Nanobody substitutions against a Microcystis DUF4440 protein

The target was a DUF4440 domain-containing protein from Microcystis.

Target sequence: MEKFLLKLSHADAPPIQNPQSKMGYSLMESSDHAKIRSVFEEVYPTNVRERDLSAYADMYTKDALWMAPGVPDRSGIAEIVEGFAEQIAQNDIDPIFTAEEIKVMGDFGYVIGISRATIRPKDGSPSRSVKFRALWLMKKEQDVWKISRQIWNNKPE

Starting nanobody, numbered sequentially along the chain: QVQLVESGGGSVQAGGSLRLSCAASGSTSSIFLTGWYRQAPGKQRELVAAIFRNGLTDYADFVKGRFTISRDNAKNTVYLQMNSLKPEDTAVYYCKALVTSKSLRGDVYAYWGQGTQVTVSS

Computed backbone of the complex, before any changes:
């Protein structure tokens, strides 16, 4: 199963399942709804984990607002990238994002979800887990969904 | 290991122009973005404009088209052309570079210049 999920080297769909019911789930999700889910659950956490400043910057609109807990808000891509750089300067961050609600309204949409992250300080201090509640307002620009407003807060266990 | 030296500051009457320069030396190929910041007395340091390695530019809202950031790669120098200057633009202007390390982890470092004073009188 794991090799099948990681490597689909054959053209065949799973042989015993109705292809339309499986494709209905995944191919209809190549819609705007599925694209937003992919940014929230796959693209963003990957860019954080990999410390990829360029890919991180590409996720935001030019006028985005980044509202992190406990620090001043940041506006625009340069400030947002600096905020991200500060977060990863002392830590490796391994997040898992789960979307709970996604709505699409033309070229706008939002996602509400949970983030669970393992924070591994580079100085050898003990790792810790944190949980956040997030709301992202998304905007479609040239057929690409980007983060326009991003707010999150600590969510107690 | 990047060094930044600002120049081009000075005094000017309202409505005038100045061009600031930020000359970079050292491991300049590793610069991901270069930004101009300013700090007026009693205020927090704030972003004015930034230019990314890929040429994307970003401006603070208060700029309103009056300033232009540009780069000369042959000279490793980033410029801030400031037109239509106002008394509220009076501040120390700093250049900052974010540098990506070549390490496997992609660490990021910030380097600052010493600042250059801009004074705009009524």
């Amino acid at each position: 199963m794991e090799k099948f999920l990681l490597k689909l080297s054959h053209a065949d769909a799973p042989p015993i399942q109705n292809p339309q019911s499986k494709m209905g789930y995944s191919l209809m999700e190549s819609s705007d709804h599925a694209k937003i889910r992919s940014v929230f659950e796959e693209v963003y956490p990957t860019n954080v984990r990999e410390r990829d400043l360029s890919a991180y910057a590409d996720m935001y609109t030019k006028d985005a607002l980044w509202m992190a807990p406990g620090v001043p808000d940041r506006s625009g891509i340069a400030e947002i990238v600096e905020g991200f750089a500060e977060q990863i300067a002392q830590n490796d961050i391994d997040p898992i994002f789960t979307a709970e609600e996604i709505k699409v309204m033309g070229d706008f949409g939002y996602v509400i979800g949970i983030s669970r992250a393992t924070i591994r300080p580079k100085d050898g201090s003990p790792s810790r887990s944190v949980k956040f509640r997030a709301l992202w307002l998304m905007k479609k620009e040239q057929d690409v969904w980007k983060i326009s407003r991003q707010i999150w807060n600590n969510k107690p266990e | 290991q990047v060094q930044l030296v600002e120049s081009g500051g000075g005094s000017v009457q309202a409505g005038g122009s100045l061009r600031l320069s930020c000359a970079a030396s050292g491991s300049t190929s590793s610069i991901f973005l270069t930004g101009w910041y300013r700090q007026a007395p009693g205020k927090q340091r704030e972003l004015v404009a930034a230019i990314f390695r890929n040429g994307l530019t970003d401006y603070a809202d208060f700029v309103k088209g009056r300033f232009t950031i540009s780069r000369d790669n042959a000279k490793n120098t980033v410029y801030l052309q400031m037109n239509s200057l106002k008394p509220e633009d009076t501040a120390v202007y700093y250049c900052k570079a974010l540098v990506t390390s070549k390490s496997l982890r992609g660490d990021v470092y910030a380097y600052w210049g010493q600042g250059t004073q801009v004074t705009v009188s009524s």

All structures and binding outcomes here were computed, not measured in a laboratory.

The first candidate, F52W/R105L, was predicted to impair binding severely against the starting design, which remained the reference. Binder Phe52 had rested against target Ile77 and Ala78, and binder Arg105 had formed a salt bridge with target Asp92. The candidate could not be placed reliably on the target, so there were no new contacts to show which substitution was responsible.

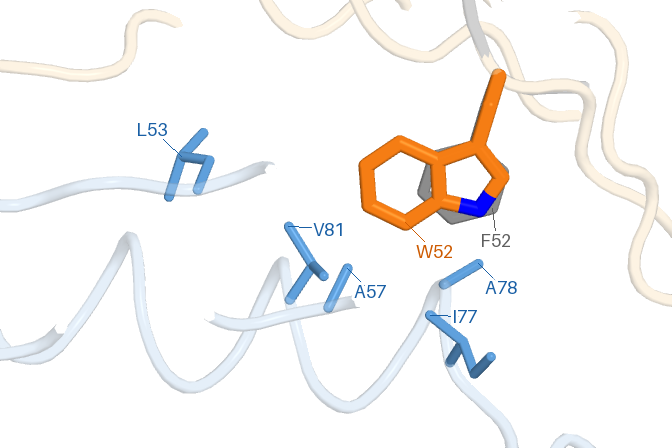
F52W laid onto the earlier pose near target Leu53, Ala57, Ile77, Ala78 and Val81, with the old side chain gray, the new one orange and target residues blue. In every panel, a dashed line is a polar contact in that particular model; the text follows the consensus of the predictions, so the two can differ.

For L56Y, the computed call was that binding went up. Leu56, in the binder's CDR2, had only grazed target Ile77, whereas tyrosine lay against both Ile77 and Lys62. The larger ring probably reached nonpolar surface that leucine left uncovered, which can include the hydrocarbon stem of a lysine. This candidate became the reference.

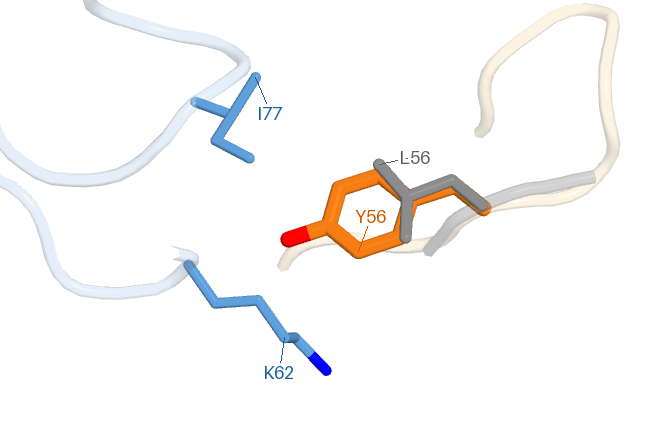
L56Y beside target Lys62 and Ile77.

Taken alone, D107S was expected to bind about as tightly as the reference. Asp107, in the binder's CDR3, had formed salt bridges with target Arg51 and Lys122, while serine only brushed Arg51. The bridges apparently added little net benefit, as often happens where water competes for charged groups. Asp107 stayed.

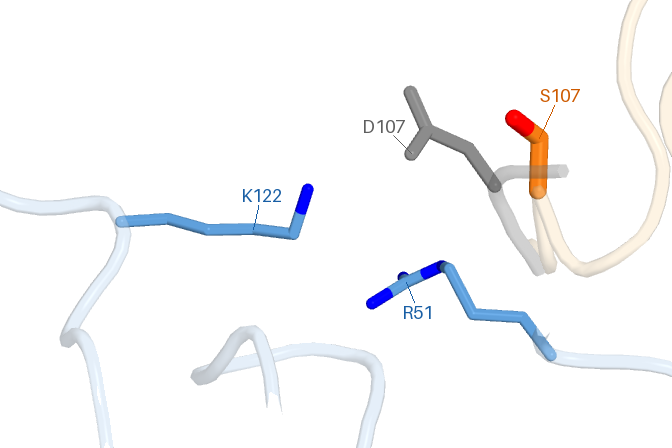
D107S beside target Arg51 and Lys122.

L33M/L98I improved predicted binding. In the binder's CDR1, Leu33 had scarcely reached target Val81, and methionine settled against Ala78 instead. In CDR3, isoleucine kept the contact of Leu98 with target Ala85 and added Glu82. Binder Phe52 also gained target Val81, while binder Asp107 lost its bridge to target Arg51. A closer fit along this target helix plausibly explained the gain, though neither substitution could be credited separately. Both went into the reference.

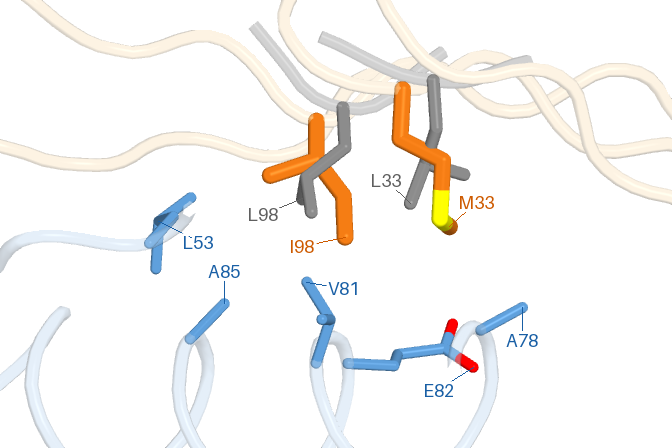
L33M/L98I among target Leu53, Ala78, Val81, Glu82 and Ala85.

The call for T100Q was a rise in modelled binding. Like threonine, glutamine at this CDR3 position touched target Leu53, but it also hydrogen-bonded to the backbone of target Arg51. Binder Asp107 regained its bridge to Arg51, and binder Gly106 lost a backbone hydrogen bond to the same residue. The longer side chain likely helped by bringing an amide within reach of the target's main chain. T100Q was carried forward.

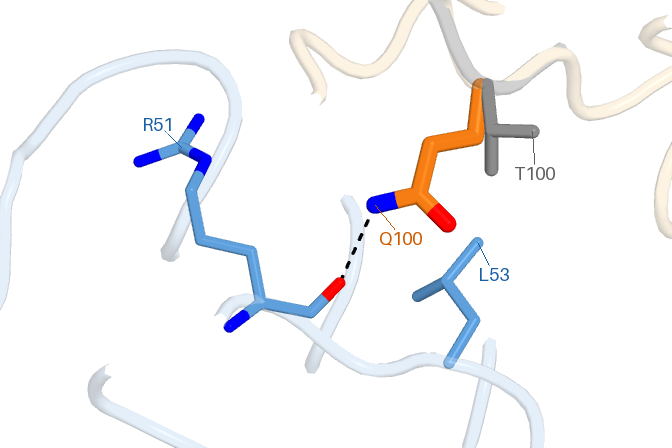
T100Q beside target Arg51 and Leu53.

On its own, F32L was expected to bind far less tightly than the reference. Phe32, in the binder's CDR1, had spanned target Leu53, Ser54 and Val81, and leucine reached only Leu53. Binder Ile98 also lost its contact with target Ala85. Hydrophobicity alone seemed insufficient at a position where a broad, flat ring had joined separate stretches of the target. Phe32 was retained.

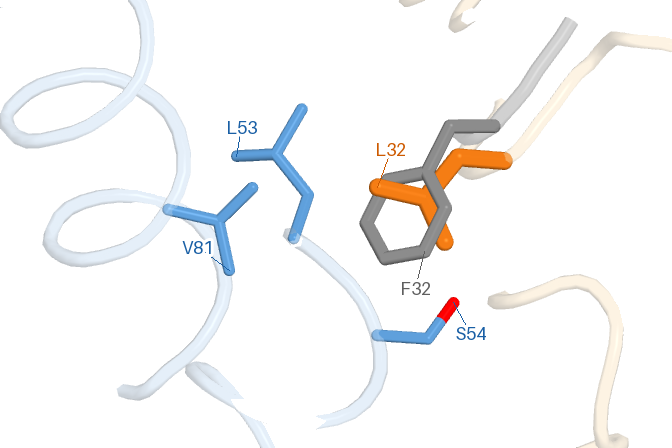
F32L beside target Leu53, Ser54 and Val81.

D107E did not appreciably move predicted binding. Glutamate kept the salt bridges to target Arg51 and Lys122, and binder Arg105 no longer sat close to the like charge of Lys122. Together with the serine result, this suggested a tolerant position where neither reach nor negative charge mattered much. The reference was unchanged.

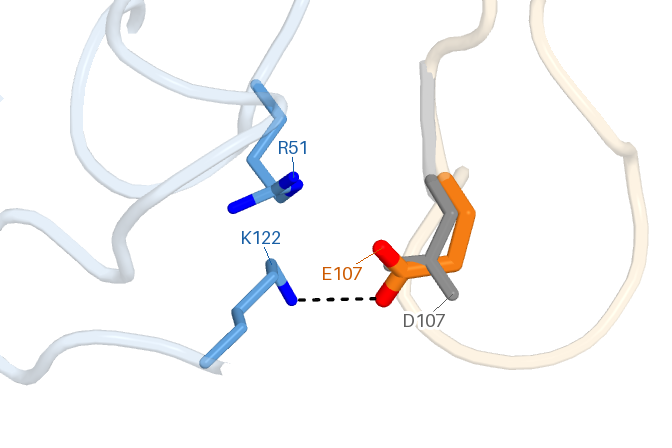
D107E beside target Arg51 and Lys122.

For F52E, computed binding was sharply down. The binder's CDR2 phenylalanine had covered target Ile77, Ala78 and Val81, while glutamate only skimmed Ala57, Ile77 and Val81. Binder Met33 picked up target Val81, but binder Ile98 lost target Ala85. A carboxylate is costly to strip of water, and this nonpolar patch presumably offered nothing in return. The substitution was dropped.

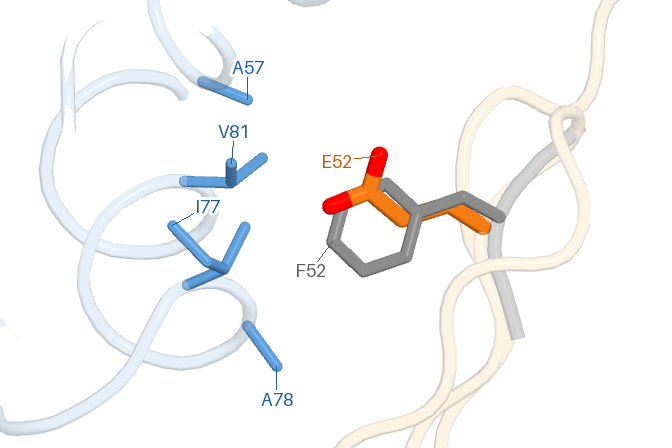
F52E near target Ala57, Ile77, Ala78 and Val81.

By itself, R105K was predicted to bind about as well as the reference. Arg105, in the binder's CDR3, had bridged to target Asp92 and made a backbone hydrogen bond to target Arg51, but it also sat near the positive charges of Arg51 and Lys122. Lysine kept only the backbone bond, and binder Asp107 lost its bridge to Arg51. Lost attraction and relieved repulsion may have roughly cancelled. Arg105 stayed.

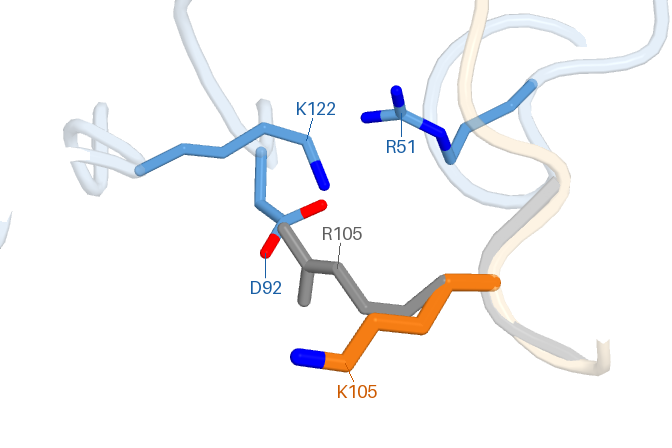
R105K near target Arg51, Asp92 and Lys122.

F32W impaired modelled binding and was set aside. Tryptophan kept the contacts with target Leu53, Ser54 and Val81, added Ala57 and hydrogen-bonded to Ser54. However, binder Phe52 lost its hold on target Val81. The bulkier ring may have crowded the patch that these binder residues shared, costing more than its added contacts returned.

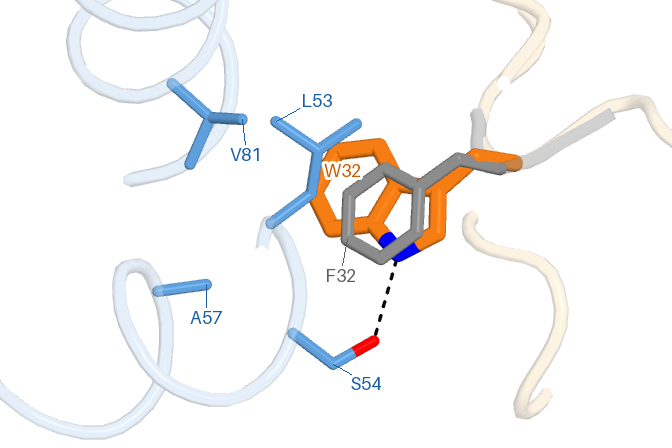
F32W beside target Leu53, Ser54, Ala57 and Val81.

The prediction for F32N was a steep fall in binding. Asparagine touched target Leu53 and hydrogen-bonded to Ser54 but no longer reached Val81, while binder Leu47 gained a contact with target Ala78. Leucine and asparagine had now both lost Val81 and fared worse than tryptophan, which suggested that aromatic coverage mattered more than a bond to Ser54. The reference kept Phe32.

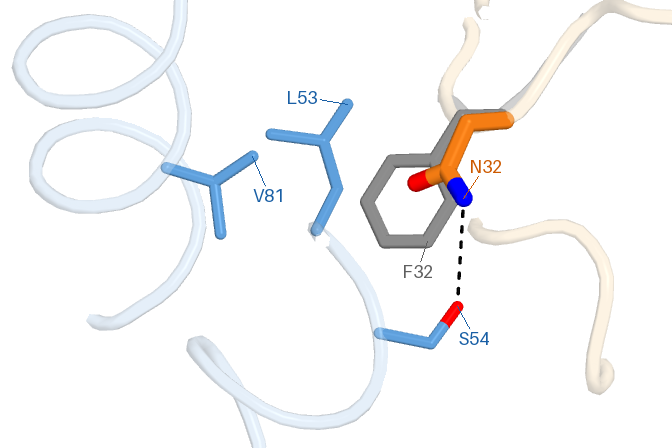
F32N beside target Leu53, Ser54 and Val81.

As a pair, F32W/Q100R was expected to bind much less tightly than the reference. Binder Trp32 made the same contacts as before, and binder Phe52 again lost target Val81. Arg100 kept glutamine's contacts with target Arg51 and Leu53 and added a hydrogen bond to the backbone of target Glu50, but binder Arg105 lost its backbone bond to Arg51. Because the pair fared worse than F32W alone, arginine probably added a penalty, perhaps by bringing more positive charge near target Arg51. Neither substitution was kept.

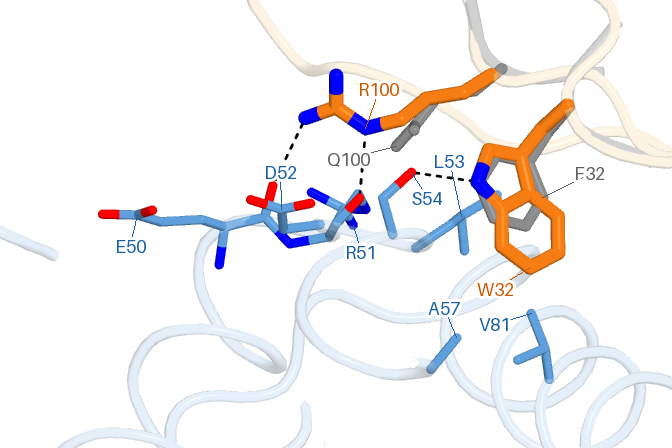
F32W/Q100R among target Glu50, Arg51, Leu53, Ser54, Ala57 and Val81.

F52V/G106E greatly weakened predicted binding and was discarded. Valine made only glancing contact with target Ile77, giving up the ring's coverage of Ile77, Ala78 and Val81. In CDR3, binder Gly106 had lightly touched target Arg51, and glutamate placed a negative charge near target Asp52. Binder Gln100 gained a hydrogen bond to the backbone of target Leu53. Lost packing and charge repulsion were both plausible causes, and this candidate could not separate them.

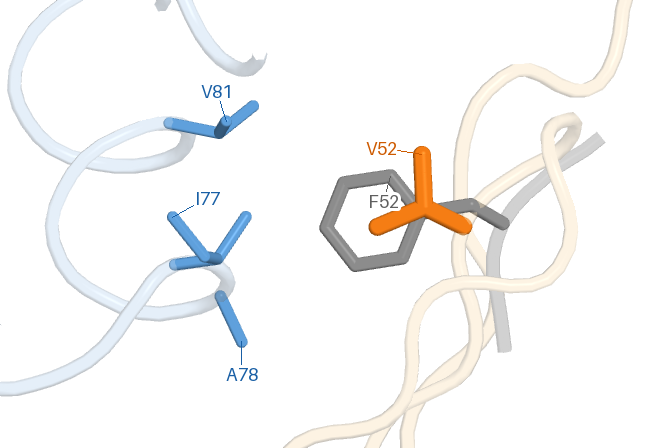
F52V near target Ile77, Ala78 and Val81.

For F52W alone, the computed call was that binding fell a long way. Where phenylalanine had fitted against target Ile77, Ala78 and Val81, tryptophan yielded no dependable bound arrangement. The indole may have been too large for the space, though no contacts were available to confirm this. F52W was thus enough to account for the first candidate's result, and Phe52 stayed.

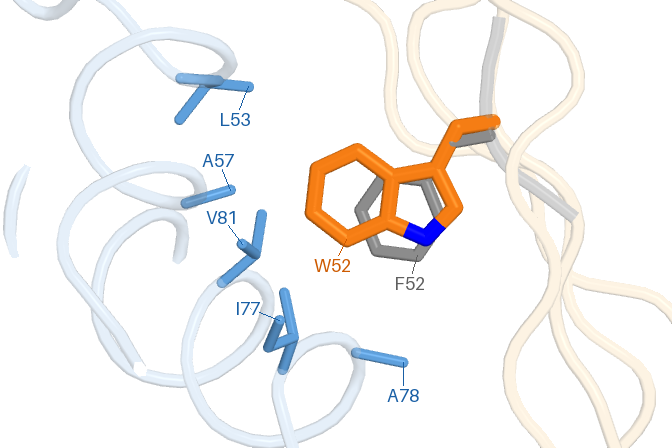
F52W near target Leu53, Ala57, Ile77, Ala78 and Val81.

Taken alone, D58M was predicted to bind far more weakly than the reference. Asp58, in the binder's CDR2, had touched target Ala78 and hydrogen-bonded to the backbone of Ile77 and Ala78. Methionine lay against target Gly76, Ile77 and Ala78 without those bonds. Binder Phe52 also lost target Val81, and binder Ile98 lost target Glu82. Backbone NH groups at the start of a helix lack partners within it, so aspartate probably capped this helix in a way methionine could not. Asp58 was retained.

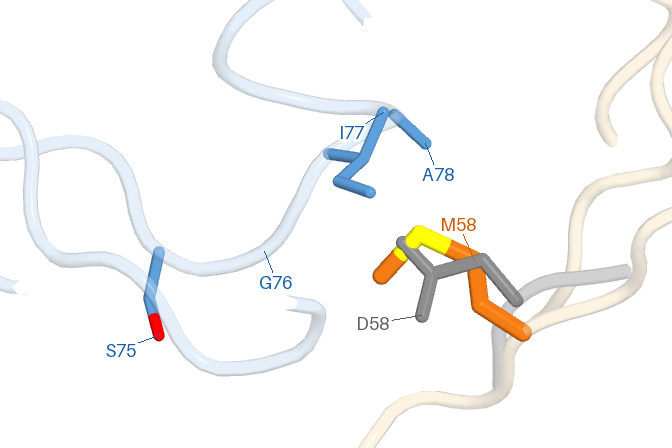
D58M beside target Ser75, Gly76, Ile77 and Ala78.

V108R reduced modelled binding. Val108, in the binder's CDR3, had nestled against target Ala85 and Ile88, whereas arginine found no stable partner and the binder shifted on the target. Binder Tyr109 gained contacts with target Ala85, Glu86 and Ala89, but binder Ile98 lost Ala85, and binder Arg105 lost both its backbone bond and its charge repulsion with target Arg51. A long, charged side chain likely suited this nonpolar spot poorly, and it was not adopted.

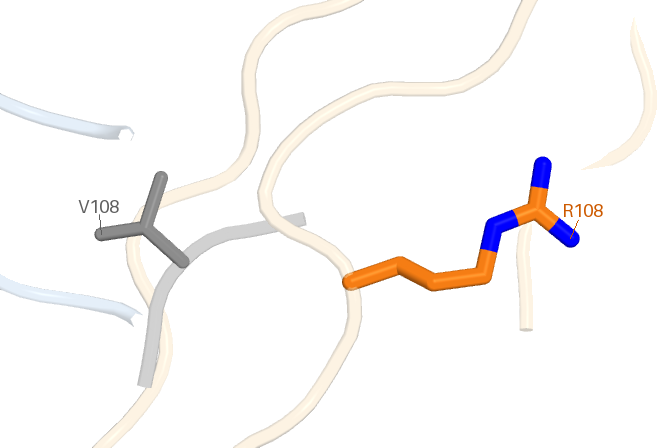
V108R with the old binder laid onto the new pose and no target residue close enough to draw.

The call for F52M/R105L was that predicted binding stayed about flat. Binder Met52 contacted target Ala57 in place of Ile77, Ala78 and Val81, while binder Met33 took up Val81. Binder Leu105 kept the backbone bond to target Arg51 but shed both the bridge to target Asp92 and the nearby like-charge pairings. Binder Asp107 lost its bridge to Arg51. Flexible, nonpolar methionine may have been an adequate stand-in for the ring, or R105L may have offset a loss. The reference stood.

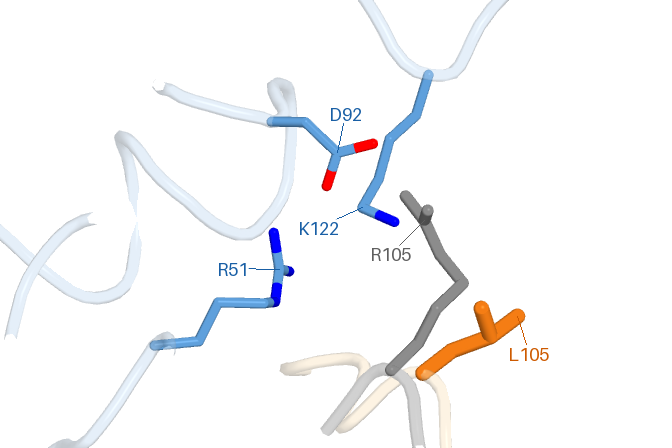
R105L near target Arg51, Asp92 and Lys122.

The best design overall carried L33M/L56Y/L98I/T100Q. It was predicted to bind far better than the starting nanobody, with a confidently modelled interface.

Final sequence: QVQLVESGGGSVQAGGSLRLSCAASGSTSSIFMTGWYRQAPGKQRELVAAIFRNGYTDYADFVKGRFTISRDNAKNTVYLQMNSLKPEDTAVYYCKAIVQSKSLRGDVYAYWGQGTQVTVSS

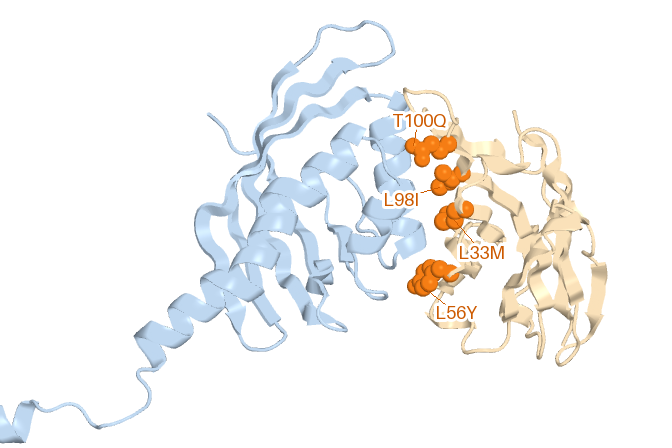
The whole final complex, with the target pale blue, the binder pale orange and the side chains that differ from the start as orange spheres.

The predictions favored a binder that covered the target's nonpolar helical surface with closely sized side chains. Binder Phe32 lay over target Leu53, Ser54 and Val81, and binder Phe52 over target Ile77, Ala78 and Val81. Methionine was the only tolerated replacement tried at binder position 52, and it was seen only alongside R105L. Around these rings, the predictions favored binder Tyr56 against target Lys62 and Ile77, the binder pair Met33 and Ile98 along target Ala78, Glu82 and Ala85, and compact binder Val108 at target Ala85 and Ile88.

The favored polar side chains were those that bonded to the target's backbone: binder Asp58 at Ile77 and Ala78, and binder Gln100 at Arg51. Binder Tyr37 and Lys96 engaged target Glu82 but were never varied, while the salt bridges from binder positions 105 and 107 appeared dispensable. On the binder, the predictions argued against shrinking or enlarging the rings at 32 and 52, placing charge at 52 or 108, and trading the hydrogen bonds of Asp58 for nonpolar contact. Arginine at 100 and glutamate at 106 also looked unfavorable, though each was tried only in a pair.